# Shaping a Minibinder Against an Aminopeptidase P Family Protein

Target sequence: MDCTGRVDAFAAKMGKYDLDLALLFDRDDIRYFTGFRLNRVVSSILAVSRDGDPTYIVAQLDLKRAKRDCWIEQVIPFPEDTPNYLAALTPLFRGTLRRIGVEKDTLTLAQMEYMMEIAGVGVEFVDVRALTAQLRIIKSEEEIACIRRAADVASRVMNKVRQEIRPGVREGELASWTSYLMVKEGAEGPSFEPFMMSGENAWLPQRVASQKVLQEGELVLLDMGAVCDGYCSDITRTFAVGEISQEQKRVFQIAWKAQQAAIGAVRPGVHAFEVDAAAREIVEAEGLGVYFPHLTGHGVGVSVHEAPILDKGVDTVLQPGMVVTVEPGVYLPGVGAARVEDMVLVTTSGCELLTNATRDLV

Starting binder sequence: SRDRRRAEFAEAFRRLFRDDFRDYRRFRDSGDHGGDPPPPYELFQEFFRLFLRFFHDHFGDDPTFSEFLAFYSLFLELFQEYFREF

This is the structural model for those sequences.
């Protein structure tokens, strides 16, 4: 994917906000601008000057590969002679800098304090999260193609993992198998640690796969996604472990109906809160509103969770090229939980479903 | 035989894990990690990705779920052994 135009677009926004320099620390923003895959346990910094000239700052160990594979010509290492890698920023803070953009939600207080010290008096740090979000929220055709591949992988993996659902299997075993199948199907790996929530772990959501054994009569909720070419997918399905009660079937049917209503509301020109309302009203009409305690959906791109958010009071107007999840859930204590999640692309006339896995409870 | 190949696979993975742990220890001790040590869950995920790639590349075609779990258990044992405080 050609990422060179993305830095130019960001630099144009920097000018409107009178930024002299932007320093990007967020792993997903950096992946977006560089297209370069870096080990999750290692930090890097992307610096963009007012003129739109990027400098990519990496660890010594990553320098040769970054110089070979990253499109950015100026790639420099962290200093060898100090344990604080932020010392690499000192040359960039020279002269007349007055306004520096950073992703404030990514930095620790210690990192921010260090940067304030080396920048000196009179330098303002400005949050650029809204700027990077604006660039990422509308997907290009190339981005959509990556997301389709990630969605296709996740859909196939979902259908394969469900085949192993039976009494006696552990939640952690399903999660590890999911992660393996993502690799086998050609993904970089899972976009997040898979959620395998069964029985009590589903209606008292644990949001991890535990050592709990699946038991006859439970609902099990599988939440997974893949990464292809840096782009994520996200899909949830709920399945029965053997025979379940009529009350559990009702919980599933309500979540399913809510999800279909919300998908039916996705089109250009609607507000995010209207999509949320479509799902939430179905659940509320059944008297279960308090058991749907989360958003209806979120954007997907290089991050598994990004703008826009589909929730109460969110005024974002949906536009063609946005990719969102639609994932209402009902978590009824003592009975069961269900969530059905799909990704949709907002088109010029409505939406297109990107995920395709069985919705059958069994 | 398949049994011999699988024993050789397990031995090869033990060597790979040990070597990667040695490299991680050198990396951790060098200060060339770009900040604070990674959180324990990210460290587990990185070594788990090593296992997934190795299993995919070297196990053979179409493993069953049970076959995968046998080697996943090996990975868990090695991780616990080398990272005893996690």
């Amino acid at each position: 994917m050609d990422c060179t135009g993305r830095v130019d677009a960001f630099a144009a926004k920097m000018g409107k906000y009178d930024l002299d320099l932007a320093l990007l620390f967020d792993r997903d923003d950096i992946r977006y601008f560089t297209g370069f895959r870096l080990n999750r346990v290692v930090s890097s910094i992307l610096a963009v000057s007012r003129d739109g000239d990027p400098t990519y700052i990496v660890a010594q160990l990553d320098l040769k590969r970054a110089k070979r594979d990253c499109w950015i010509e100026q790639v420099i290492p962290f200093p060898e002679d100090t344990p604080n890698y932020l010392a690499a920023l000192t040359p960039l803070f020279r002269g007349t800098l007055r306004r520096i953009g950073v992703e404030k939600d990514t930095l620790t207080l210690a990192q921010m304090e260090y940067m304030m010290e080396i920048a000196g008096v009179g330098v303002e740090f400005v949050d650029v999260r809204a700027l990077t979000a604006q660039l990422r929220i509308i997907k290009s055709e190339e981005e959509i193609a990556c997301i389709r591949r990630a969605a296709d992988v996740a859909s196939r993996v979902m259908n394969k993992v469900r085949q192993e659902i039976r009494p006696g299997v552990r939640e952690g075993e399903l999660a590890s198998w999911t992660s393996y199948l993502m690799v086998k199907e050609g993904a970089e790996g899972p976009s997040f640690e898979p959620f395998m929530m069964s029985g009590e772990n589903a209606w008292l959501p644990q949001r991890v796969a535990s050592q709990k054994v699946l038991q006859e009569g439970e609902l099990v909720l599988l939440d997974m996604g893949a990464v292809c070419d840096g782009y994520c997918s996200d899909i949830t399905r709920t399945f029965a472990v053997g025979e379940i009660s009529q009350e559990q079937k009702r919980v599933f049917q309500i979540a399913w109906k809510a999800q279909q209503a919300a998908i039916g509301a996705v089109r250009p020109g609607v507000h995010a809160f209207e999509v949320d309302a479509a799902a939430r009203e179905i659940v509320e009409a059944e008297g279960l509103g308090v058991y749907f305690p989360h958003l209806t959906g979120h954007g997907v791109g290089v991050s598994v969770h990004e703008a826009p958010i589909l929730d109460k009071g969110v005024d974002t107007v949906l536009q063609p090229g946005m990719v969102v999840t639609v994932e209402p859930g009902v978590y009824l204590p003592g009975v069961g939980a269900a969530r059905v999640e799909d990704m949709v692309l907002v088109t010029t006339s409505g939406c297109e479903l990107l995920t395709n896995a069985t919705r059958d409870l069994v | 035989s398949r049994d011999r190949r699988r024993a050789e696979f397990a031995e090869a993975f033990r060597r790979l894990f040990r070597d990667d742990f040695r490299d991680y220890r050198r990396f951790r001790d060098s200060g060339d990690h770009g900040g604070d040590p990674p959180p324990p869950y990210e460290l587990f995920q990185e070594f788990f990705r090593l296992f997934l790639r190795f299993f995919h590349d070297h196990f053979g075609d179409d493993p069953t779920f049970s076959e995968f779990l046998a080697f996943y258990s090996l990975f868990l044992e090695l991780f616990q052994e080398y990272f005893r405080e996690f």

The target was a bacterial aminopeptidase P family protein, possibly a single domain, and the binder had 86 residues. All structures and binding effects here were computed, and none was measured experimentally.

The site had two main parts. A target helix presented Ser176, Trp177, Tyr180, Val183 and Lys184 to binder helices 2 and 3, with the target's Glu164 and Val169 alongside. Target loops offered basic Arg37 and Arg40 next to nonpolar Val41 and Val42. Each trial changed the running best, which was replaced only by a variant predicted to bind better.

## The face along the target helix

Trial 1 combined Asp32Leu and Phe65Tyr. Versus the starting design, this variant was predicted to be the weaker binder, and it was dropped. Binder Asp32 had hydrogen-bonded to the backbone of target Gln60 and Leu61, which a leucine side chain cannot do. Binder Phe65 had rested against target Glu164, Val169, Glu173 and Trp177. Neither replacement could be placed reliably, and either might have been responsible.

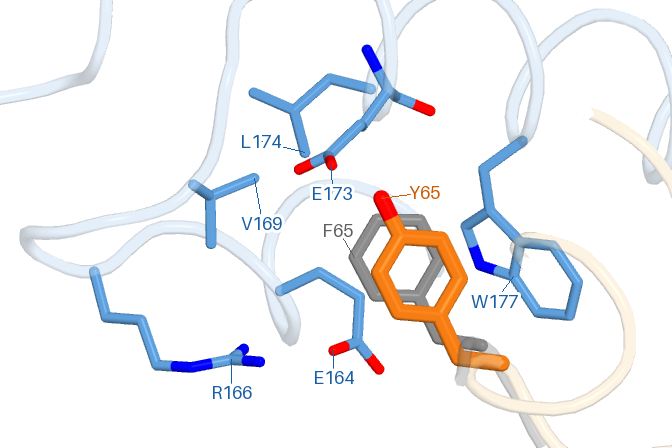
Phe65Tyr is shown with the old side chain gray, the new one orange, and target residues, including Glu164, Val169 and Trp177, blue. Here and below, any dashes link polar atoms that lie close in one sampled model; a bond that most other predictions lack is treated as absent in the text.

Trial 2 paired Phe55Lys with Leu69Phe. I'd call the pair a predicted loser for binding, and it was discarded. Binder Phe55 had lain against target Tyr180, and binder Leu69 against target Glu173. Lysine may have spoiled an aromatic contact, or phenylalanine crowded its neighbors, but the new arrangement was uncertain.

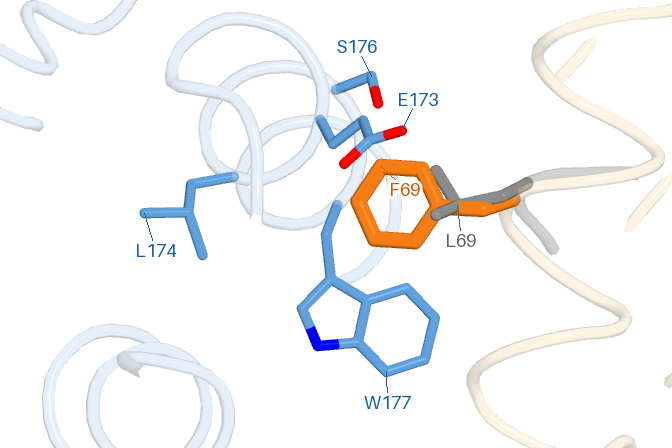
Leu69Phe is overlaid on the earlier design's pose, beside target Glu173, Ser176 and Trp177.

Trial 3 introduced His33Leu, Gly34Val, His56Trp and Thr64Leu. By the model's reckoning, the variant bound more weakly, so the starting design stayed. Only His56 had made substantial contact, with target Val183 and Lys184; the three loop residues had merely grazed the target. Without a dependable structure, the cause remained open.

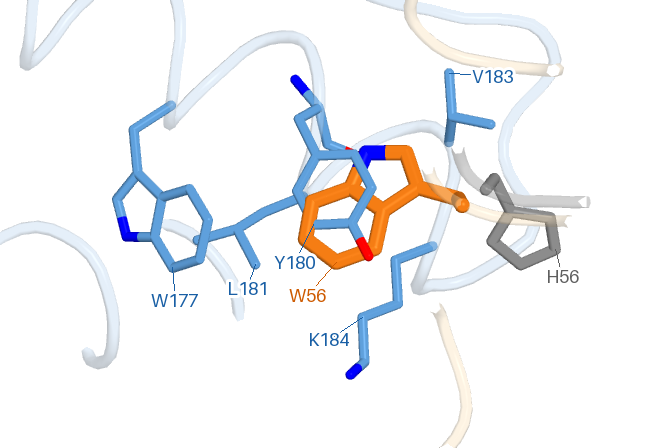
His56Trp is overlaid on the earlier design's pose, near target Tyr180, Val183 and Lys184.

Trial 4 made Phe65Met alone. Predicted engagement with the target intensified greatly, and the variant became the running best. From helix 3, methionine kept the contacts with target Glu164, Val169 and Trp177 while giving up Glu173. Its flexible, nonpolar chain probably fitted this patch better than a rigid ring.

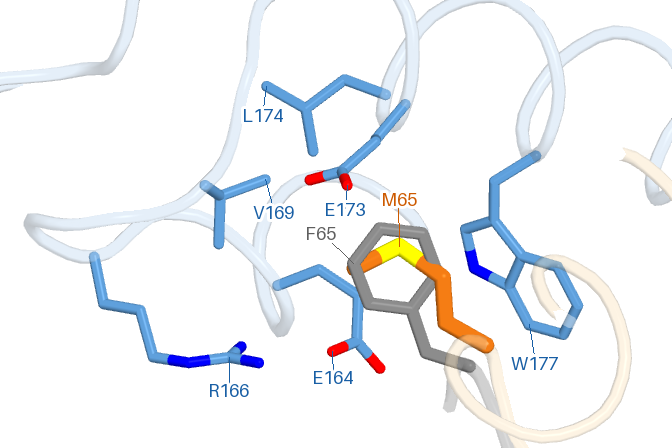
Phe65Met is shown among target Glu164, Val169, Glu173 and Trp177.

## The contacts at target Val41 and Val42

Trial 5 combined Phe27Ile and Leu43Ala. Versus the running best, the variant was expected to bind far more weakly, and it was rejected. In binder helix 1, Phe27 had covered target Val42 and Leu61, while Leu43 in helix 2 had brushed target Val41. Shrinking both plausibly left this nonpolar surface poorly covered, although the variant's placement was unreliable.

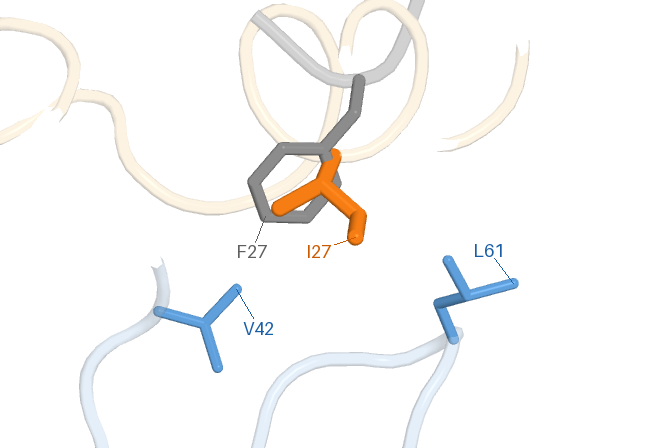
Phe27Ile is shown beside target Val42 and Leu61.

## The binder's loop before helix 3 and its neighbors

Trial 6 made Phe59Met. I'd call it a predicted winner, and it was carried forward. Neither side chain touched the target consistently from this loop position. Elsewhere, binder Glu46 gained a hydrogen bond to the backbone of target Arg40, so the benefit may have been indirect.

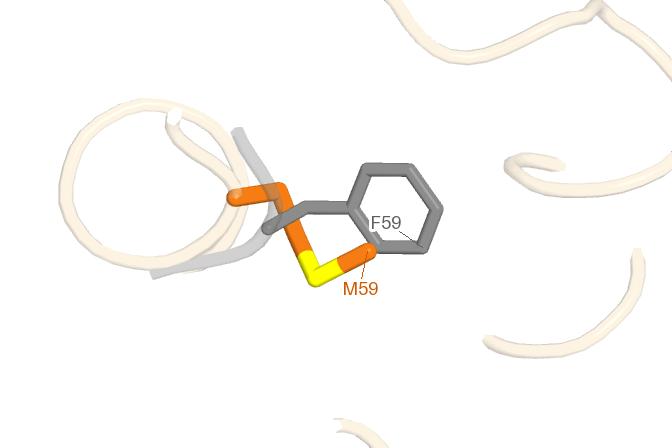
Phe59Met is shown with no target residue close enough to draw.

Trial 7 made Pro63Ile. By the model's reckoning, the variant was about as good as the running best, which stayed in place. Proline had leaned on target Tyr180, whereas isoleucine only skimmed target Trp177. Salt bridges from binder Glu46 to target Arg40 and from binder Asp62 to target Lys184 also disappeared, suggesting that neither was essential.

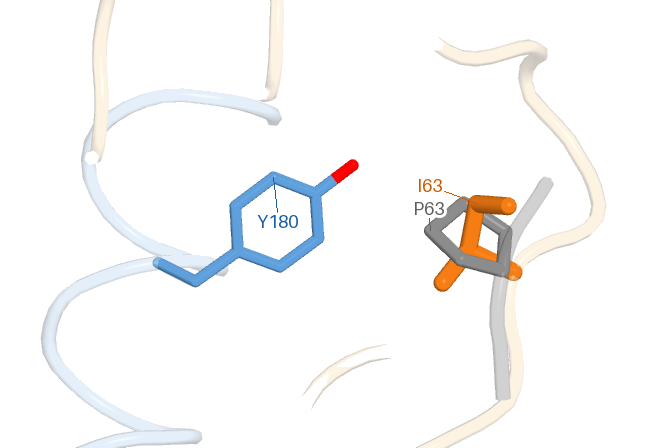
Pro63Ile is shown next to target Tyr180.

Trial 8 made Met65Tyr. Predicted engagement faded sharply, and methionine stayed. It had nestled against target Glu164 and Trp177, while tyrosine could not be positioned with confidence. Together with trial 4, this suggested that the patch accommodated aromatic rings poorly.

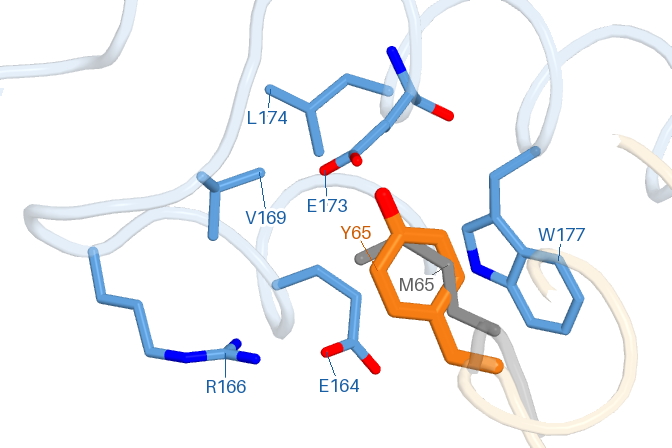
Met65Tyr is shown among target Glu164, Val169 and Trp177.

Trial 9 made Asp62Trp. Versus the running best, it was computed to bind far more weakly and was dropped. The salt bridge to target Lys184 gave way to packing against target Lys160, Lys184 and Glu185. The binder's Gly60 backbone gained a hydrogen bond to Lys184, while its Glu46 lost the one to the target's Arg40 backbone. Since losing the salt bridge had been tolerated in trial 7, a bulky ring among charged residues seemed the likelier problem.

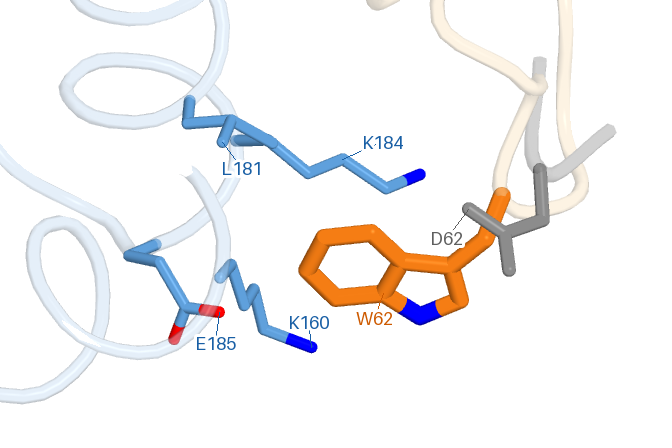
Asp62Trp is shown with target Lys160, Lys184 and Glu185.

Trial 10 brought Tyr24Thr, Arg28Leu, His56Val and Pro63Ile. I'd call the set a winner in the prediction, and all four were kept. Binder positions 24 and 28 had no lasting target contact before or after. Val56 retained histidine's contacts with target Val183 and Lys184 and added Tyr180, plausibly a good match for a compact nonpolar group. Ile63 touched the target only lightly, and the same salt bridges vanished as in trial 7. No single change could be credited.

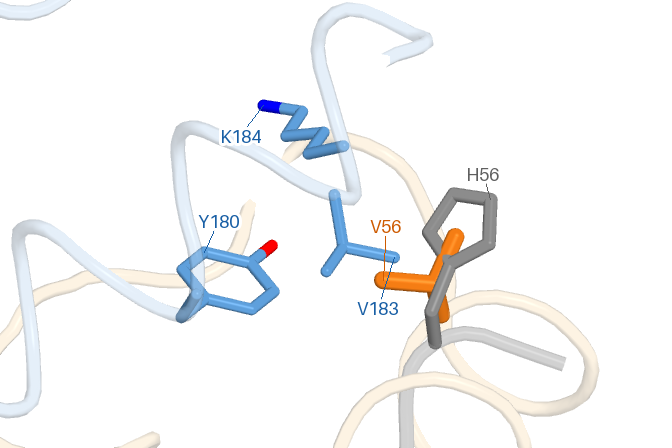
His56Val is shown against target Tyr180, Val183 and Lys184.

## The polar groups around the helices

Trial 11 made Met65Arg. By the model's reckoning, this was a weaker binder, and it was set aside. Arginine preserved the packing against target Glu164, Val169 and Trp177 and added a salt bridge to Glu164, while binder Asp32 gained contact with target Ala59. However, the new charge also approached target Arg166. Repulsion, or the cost of partly burying a charge, may have outweighed the bridge.

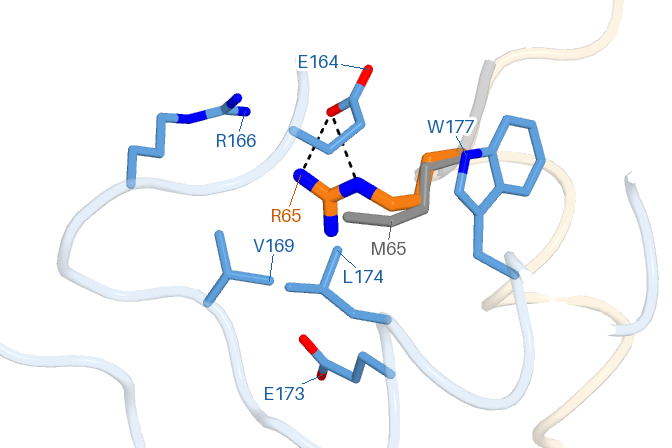
Met65Arg is shown near target Glu164, Arg166 and Trp177.

Trial 12 made Ser30Ala. Predicted engagement remained about steady, and serine was retained. Neither residue made persistent target contact from helix 1, so the hydroxyl probably mattered little.

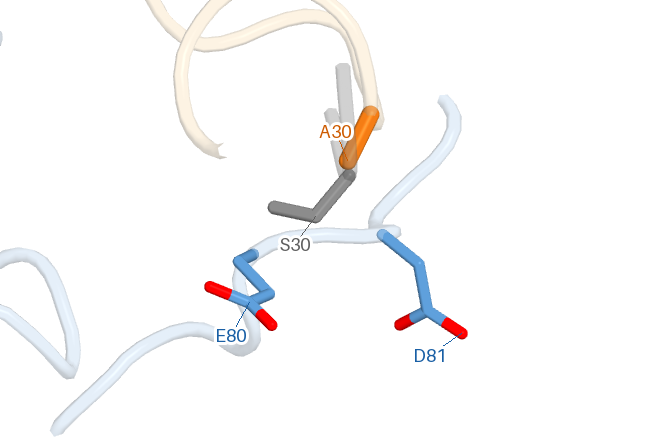
Ser30Ala is shown with target Glu80 and Asp81.

Trial 13 combined Glu42Asn and Met65Gln. Versus the running best, the variant was predicted to be weaker and was not kept. Binder Glu42 had formed a salt bridge with target Arg40, whereas asparagine found no stable partner. Gln65 still met target Trp177 but lost Glu164 and Val169. Either the missing charge pair or the reduced packing could have explained the decline.

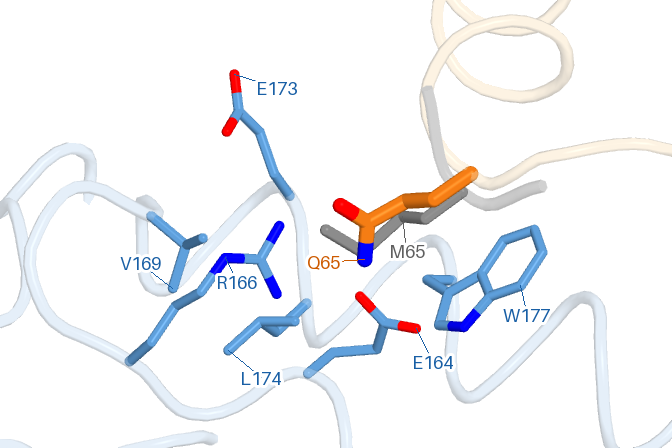
Met65Gln is shown among target Glu164, Val169 and Trp177.

Trial 14 paired Arg53Tyr with Phe68Tyr. I'd call the pair neutral for predicted binding, and neither was adopted. Binder Arg53 had grazed target Val183 and Ala187; tyrosine lay against target Val183 and Glu188 and hydrogen-bonded to target Arg37 and the Glu188 backbone. Binder Tyr68 kept phenylalanine's contacts with target Ser176, Trp177 and Tyr180, adding hydrogen bonds to Ser176. The new bonds perhaps only repaid the cost of displacing water.

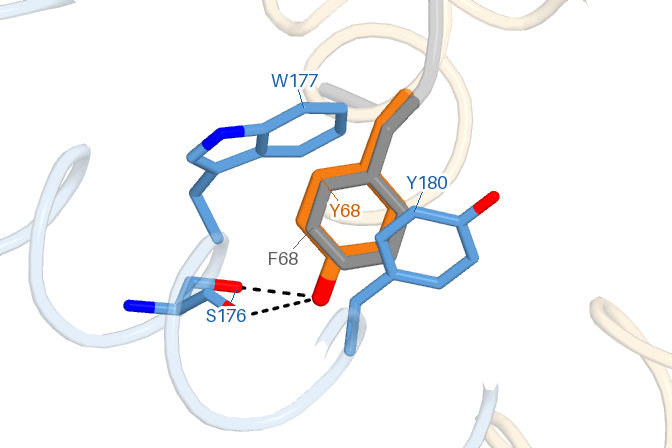
Phe68Tyr is shown against target Ser176, Trp177 and Tyr180.

## Binder helix 1 and the adjoining loop

Trial 15 combined Phe27Tyr and Asp32Gly. By the model's reckoning, the variant was a stronger binder, and it became the running best. Binder Tyr27 stayed against target Val42 and Ala59, lost Leu61, and hydrogen-bonded to the backbone of target Ser43. Position 32 made only glancing contacts before and after. Binder Glu46 exchanged packing against target Val41 for a salt bridge with target Arg37. The new hydroxyl may have helped, as may glycine's flexibility, but their effects were not separated.

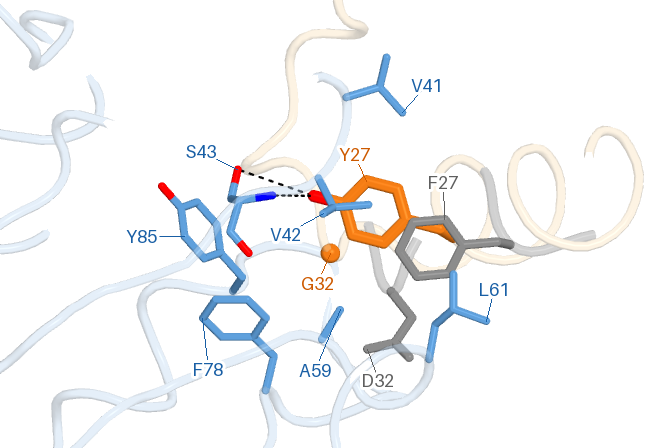
Phe27Tyr and Asp32Gly are shown with target Val42, Ser43, Ala59, Phe78 and Tyr85.

Trial 16 made Gly31Gln. Modelled engagement held roughly steady, so glycine stayed. It had skimmed the target loop from Thr82 to Tyr85, and glutamine likewise only brushed Pro83 and Tyr85. The longer side chain apparently found nothing to grip.

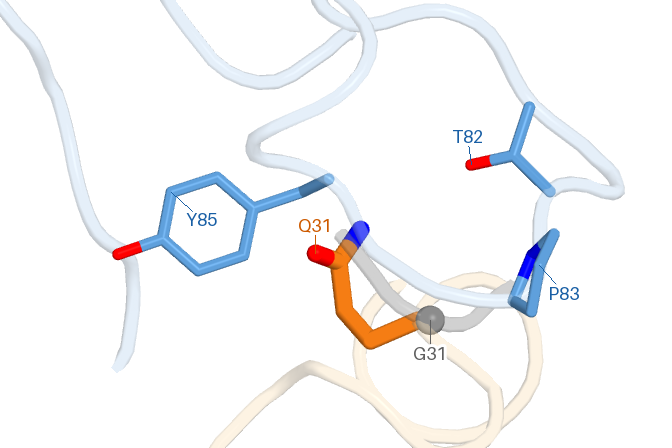
Gly31Gln is shown beside target Thr82, Pro83 and Tyr85.

## The interface as a whole

The best design came from trial 15 and was predicted to bind far better than the start. It carried Tyr24Thr, Phe27Tyr, Arg28Leu, Asp32Gly, His56Val, Phe59Met, Pro63Ile and Phe65Met.

Final binder sequence: SRDRRRAEFAEAFRRLFRDDFRDTRRYLDSGGHGGDPPPPYELFQEFFRLFLRFFVDHMGDDITMSEFLAFYSLFLELFQEYFREF

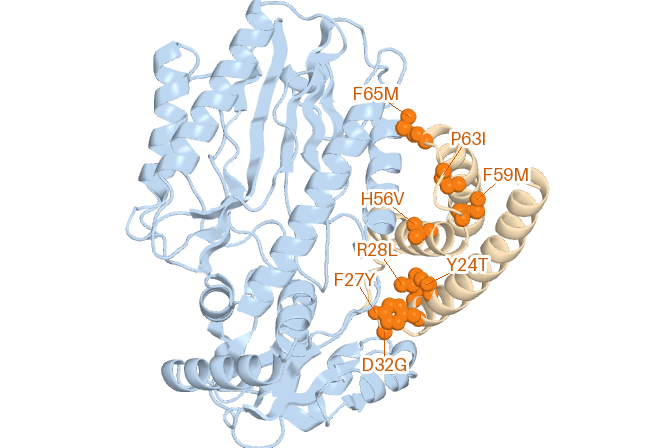
The final complex is shown with the target pale blue, the binder pale orange, and side chains that differ from the start as orange spheres.

The predictions favored a largely nonpolar binder face along the target helix, built from Phe48, Leu52, Phe55, Val56, Phe68, Leu69 and Tyr72, although these were not tested individually. The clearest preference was at binder position 65, where flexible, uncharged methionine suited the patch beside target Trp177.

At the target loops, the favored design placed an aromatic ring, binder Tyr27, against target Val42, and nonpolar Pro38 and Leu43 against target Val41. Its acidic Glu42 and Glu46 paired with target arginines, and its Asp61 with Lys184 on the target helix.

The predictions argued against a ring or arginine at binder position 65, tryptophan at 62, and shrinking 27 and 43 together. They also gave no assurance that an added hydrogen bond or salt bridge would improve binding.